# A nanobody interface, one side chain at a time

A single phenylalanine is the only aromatic residue in this binding site, where aliphatic side chains mingle with aspartates across helices and loops. The target is a transcriptional regulatory protein from Rhodospirillales, or possibly one domain of it, and the binder is a nanobody (VHH). All structures and outcomes here are computed predictions; none comes from an experiment.

Target sequence: MDHLDKGPGTGPAGEPGAGIVHIVDDDEPVRDSLKALLEAFSFDVRDFSSCREFLDGFDGDPRGCLVLDLHMPVMSGLEFLERHRGDLHGMPVIMVSGRGDPATFARAKEAGVVAVLEKPFDEDQLIDMLTGLLPDSV

Starting nanobody: QLQLVESGGGLVQAGGSLRLSCTASGSTLSMGWFRQGPGKEREFVAYISKSGDITYYADSVKGRFTISRDNAKNTLYLQMNSLKSEDTAVYYCAALIKIGGRRIRVWGKGTRVTVSS

Residues are numbered sequentially along each chain, not by an antibody scheme. Each trial edits the parent sequence, meaning the best nanobody so far, and is compared with it.

## Trial 1: tyrosine 47 to leucine

Changing tyrosine 47 to leucine, on the strand entering the second binding loop (CDR2), is predicted to diminish binding greatly. The tyrosine rests against target Met129, Gly132 and Leu133, whereas the leucine variant cannot be placed reliably. This parent may depend on the broad ring to settle onto the target, and Tyr47 stays.

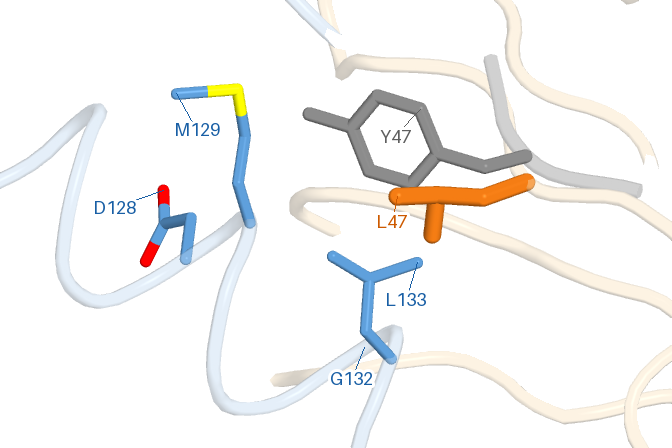
Tyrosine 47 (gray) to leucine (orange), with target Asp128, Met129, Gly132 and Leu133 in blue. In every panel, a dashed line is a polar contact in that particular model; some don't hold up in repeat predictions, and the text doesn't count them.

## Trial 2: arginine 103 to tyrosine

With the edit of arginine 103 to tyrosine, in CDR3, the modelled interface improves greatly. Arginine lies along target Asp124, Ile127 and Asp128, forming a salt bridge with Asp124 and a hydrogen bond to its backbone. In a shifted pose, tyrosine trades the salt bridge for a hydrogen bond, keeps the other contacts and reaches target Phe41. Pairing two aromatic rings plausibly outweighs the lost charge pair. Tyr103 enters the parent sequence.

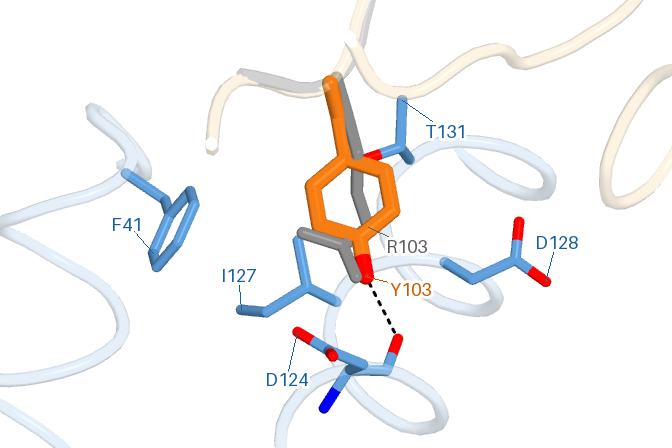
Arginine 103 to tyrosine, beside target Phe41, Asp124, Ile127 and Asp128.

## Trial 3: arginine 105 to phenylalanine

Editing arginine 105 to phenylalanine, further along CDR3, makes the modelled interface deteriorate sharply. Arginine donates hydrogen bonds to the backbone of target Thr131 and Leu134. A phenyl ring cannot do so, and no dependable binding arrangement emerges. Those bonds may be important anchors for this parent, which keeps Arg105.

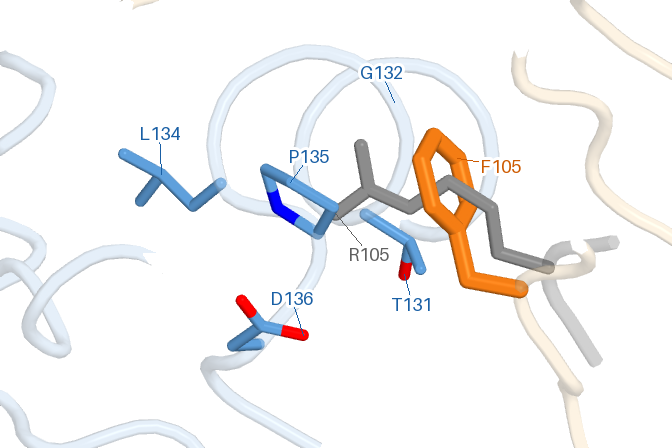
Arginine 105 to phenylalanine, near target Thr131, Leu134 and Pro135.

## Trial 4: tyrosine 103 to phenylalanine

Converting tyrosine 103 to phenylalanine is predicted to boost binding. Without the hydroxyl, hydrogen bonding to target Asp124 disappears and the pose moves, but the ring still meets Phe41, Asp124, Ile127 and Asp128. The ring therefore seems to be the useful part; the hydroxyl's bonds may not repay the cost of shedding its water. Phe103 is carried forward.

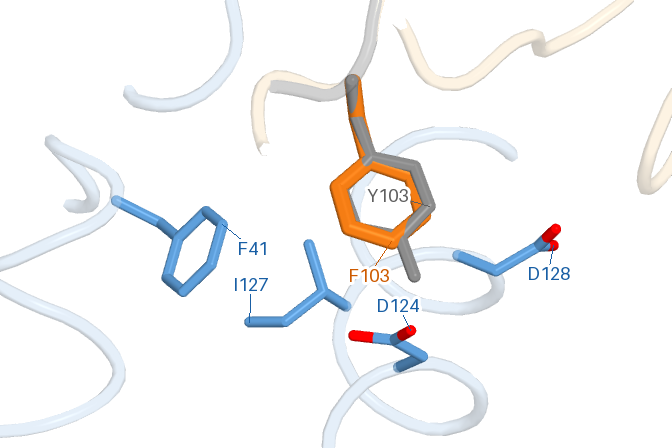
Tyrosine 103 to phenylalanine, among target Phe41, Asp124, Ile127 and Asp128.

## Trial 5: arginine 105 to lysine

Changing arginine 105 to lysine leaves predicted binding about the same. In the current parent, arginine also forms a salt bridge with target Asp136. Lysine loses it, but preserves the backbone hydrogen bonds to Thr131 and Leu134 and leans against Thr131. Either flexible donor appears adequate, and the parent sequence retains arginine.

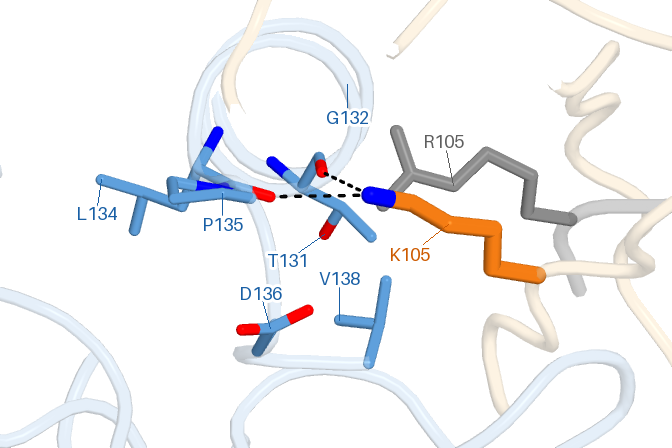
Arginine 105 to lysine, with target Thr131, Leu134 and Asp136.

## Trial 6: leucine 29 to glycine

The modelled interface deteriorates on editing leucine 29 to glycine, in CDR1. Leucine only grazes target Asp128, and glycine makes no lasting contact. Elsewhere, binder Phe103 loses its contact with target Phe41. Glycine allows more backbone freedom, so a looser CDR1 may disturb how the neighbouring CDR3 sits. Leu29 stays.

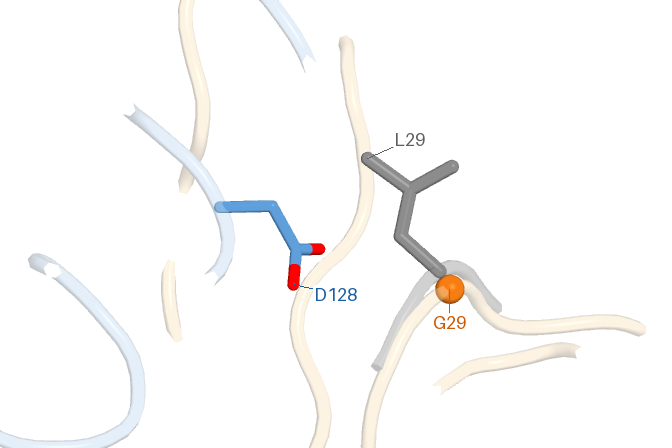
Leucine 29 to glycine, near target Asp128.

## Trial 7: leucine 96 to valine

Shortening leucine 96 to valine, near the base of CDR3, improves the modelled interface. Both side chains touch target Asp128 and Thr131, so the contact changes lie elsewhere. Binder Leu29 now rests on target Asp128, binder Arg42 pairs with target Asp136, and binder Arg105 adds a hydrogen bond to the backbone of target Gly132.

In exchange, binder Tyr47 leaves target Gly132 and binder Tyr56 leaves target Leu133. The smaller side chain may let the surfaces settle together more favorably overall. Val96 joins the parent sequence.

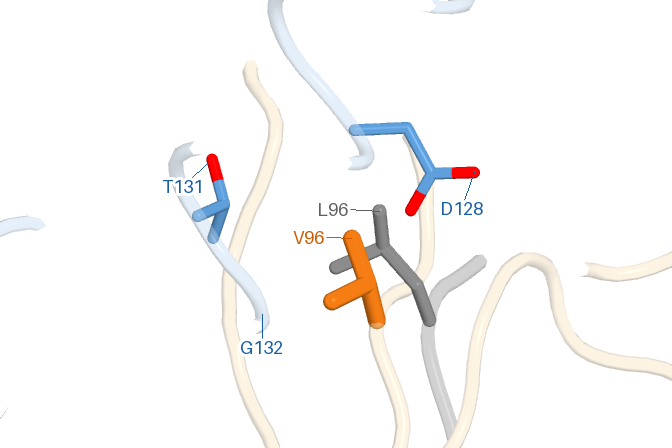
Leucine 96 to valine, facing target Asp128, Thr131 and Gly132.

## Trial 8: phenylalanine 103 to asparagine

The edit of phenylalanine 103 to asparagine is predicted to diminish binding. Asparagine touches target Ile127 and Thr131 but gives up Phe41, Asp124 and Asp128, and binder Val96 also loses Asp128. A short polar amide probably cannot cover the surface that either aromatic ring does. Phe103 is retained.

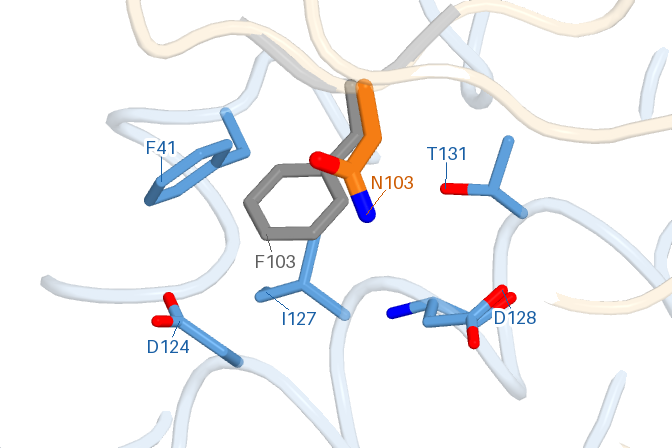
Phenylalanine 103 to asparagine, with target Phe41, Asp124, Ile127, Asp128 and Thr131.

## Trial 9: tyrosine 47 to tryptophan

Enlarging tyrosine 47 to tryptophan has little effect on predicted binding. The larger ring adds target Val114 and Gly132 to Met129 and Leu133, and binder Tyr56 gains a hydrogen bond to target Arg85. However, binder Ile54 loses Val114, so some of the new packing may merely replace old packing. The parent sequence is unchanged.

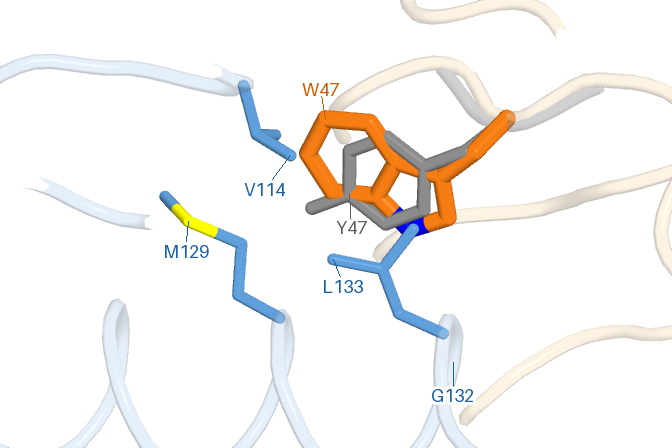
Tyrosine 47 to tryptophan, beside target Val114, Met129, Gly132 and Leu133.

## Trial 10: arginine 105 to phenylalanine

When arginine 105 to phenylalanine is tried on the parent carrying Val96 and Phe103, predicted binding holds roughly steady. Arginine's hydrogen bonds and salt bridge vanish, but in a shifted pose the ring lies against target Thr131, Gly132 and Pro135. Binder Phe34 and Trp107 also gain contact with that proline.

Nonpolar packing apparently compensates here, although the same edit is very costly in trial 3. Better anchoring elsewhere may make the difference. Arg105 stays.

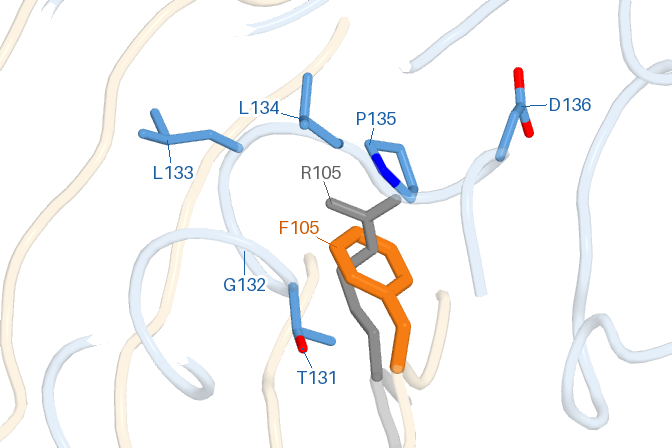
Arginine 105 to phenylalanine, alongside target Thr131, Gly132, Pro135 and Asp136.

## Trial 11: tyrosine 47 to leucine

On the current parent, tyrosine 47 to leucine neither clearly boosts nor diminishes predicted binding. Leucine keeps target Leu133 and exchanges Met129 for Gly132, while binder Tyr56 regains Leu133. The contrast with trial 1 suggests that the ring matters less once CDR3 fits better. The parent keeps Tyr47.

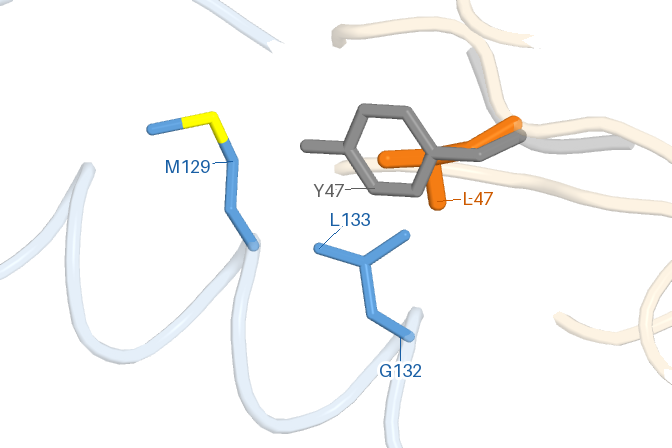
Tyrosine 47 to leucine, near target Met129, Gly132 and Leu133.

## Trial 12: tyrosine 56 to proline

With tyrosine 56 to proline, on the strand leaving CDR2, the modelled interface deteriorates. Tyrosine spans target Pro92, Val113 and Val114, a nonpolar group of loop residues, while proline reaches only Val114. Lost coverage is a likely cause, though proline's constrained backbone could also distort the strand. Tyr56 remains.

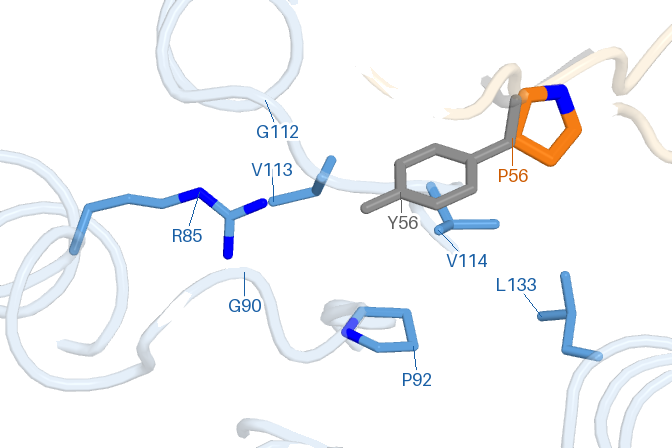
Tyrosine 56 to proline, with target residues including Pro92, Val113 and Val114.

## Trial 13: leucine 29 to asparagine

Predicted binding is essentially unchanged by editing leucine 29 to asparagine. Both residues lie against target Asp128. Taken with the glycine result on an earlier parent, this suggests that having a side chain matters more here than its being hydrophobic. The parent sequence keeps leucine.

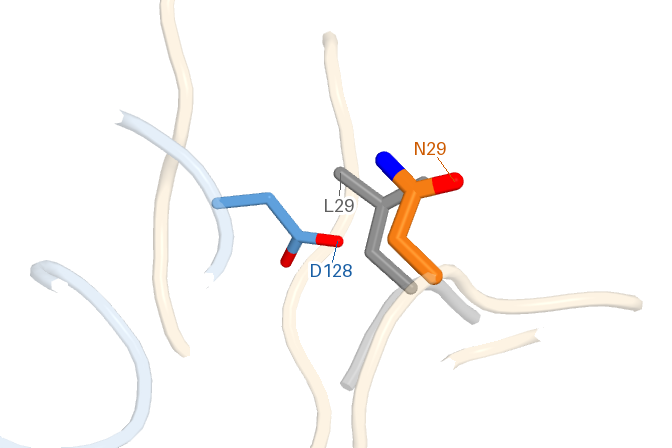
Leucine 29 to asparagine, beside target Asp128.

## Trial 14: lysine 98 to histidine

Changing lysine 98 to histidine, in CDR3, leaves the modelled interface about as favorable as before. Lysine forms a salt bridge with target Asp124, which the shorter, mostly neutral histidine scarcely reaches. The charge pair seems to contribute little, as often happens where water competes for both partners. Lys98 is kept.

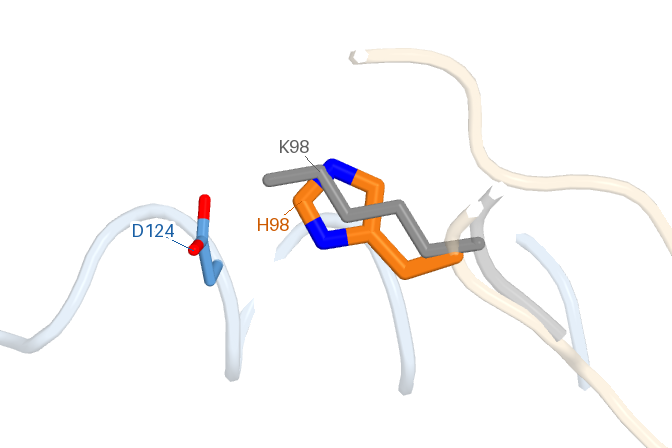
Lysine 98 to histidine, near target Asp124.

## Trial 15: isoleucine 104 to leucine

The CDR3 edit of isoleucine 104 to leucine makes no appreciable difference to predicted binding. Isoleucine just brushes target Thr131, whereas leucine meets target Gly11 and Pro12, and binder Trp107 picks up target Gly7. This glycine-rich N-terminal stretch is probably mobile, so contacts with it may be worth little. Ile104 stays.

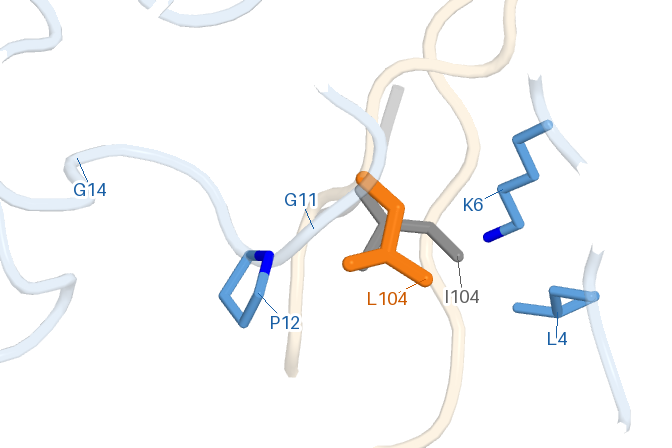
Isoleucine 104 to leucine, with target residues including Gly11 and Pro12.

## The resulting nanobody

The best design overall is the parent sequence established in trial 7, which differs from the start by leucine 96 to valine and arginine 103 to phenylalanine. Its modelled interface is greatly improved and is predicted with confidence.

Final nanobody: QLQLVESGGGLVQAGGSLRLSCTASGSTLSMGWFRQGPGKEREFVAYISKSGDITYYADSVKGRFTISRDNAKNTLYLQMNSLKSEDTAVYYCAAVIKIGGRFIRVWGKGTRVTVSS

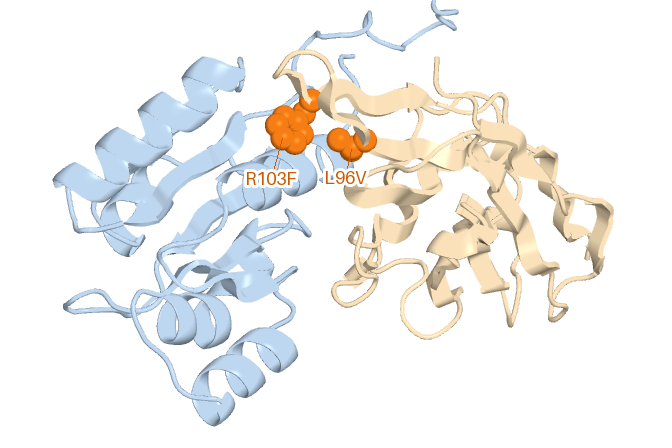
The whole final complex, with the target pale blue, the binder pale orange and the side chains that differ from the start as orange spheres.

## What this target wants from a binder

The predictions favor an aromatic ring at binder position 103, with phenylalanine the best tried, lying between target Phe41 and the helix bearing Asp124, Ile127 and Asp128. Despite those aspartates, arginine fares much worse there. Against the same helix, compact valine is preferred to leucine at binder position 96, while binder Tyr56 supplies a broad ring over target Pro92, Val113 and Val114.

With those residues in place, the predictions allow some freedom. Binder position 47 accepts tyrosine, tryptophan or leucine against target Leu133. Position 105 accepts a hydrogen-bond donor for the target backbone or a ring against target Pro135. Tyr47 and Arg105 remain the safer choices, since earlier parents suffer badly with leucine and phenylalanine in their respective places.

The edits to avoid, by these predictions, are a short polar side chain at binder position 103, glycine at 29 and proline at 56.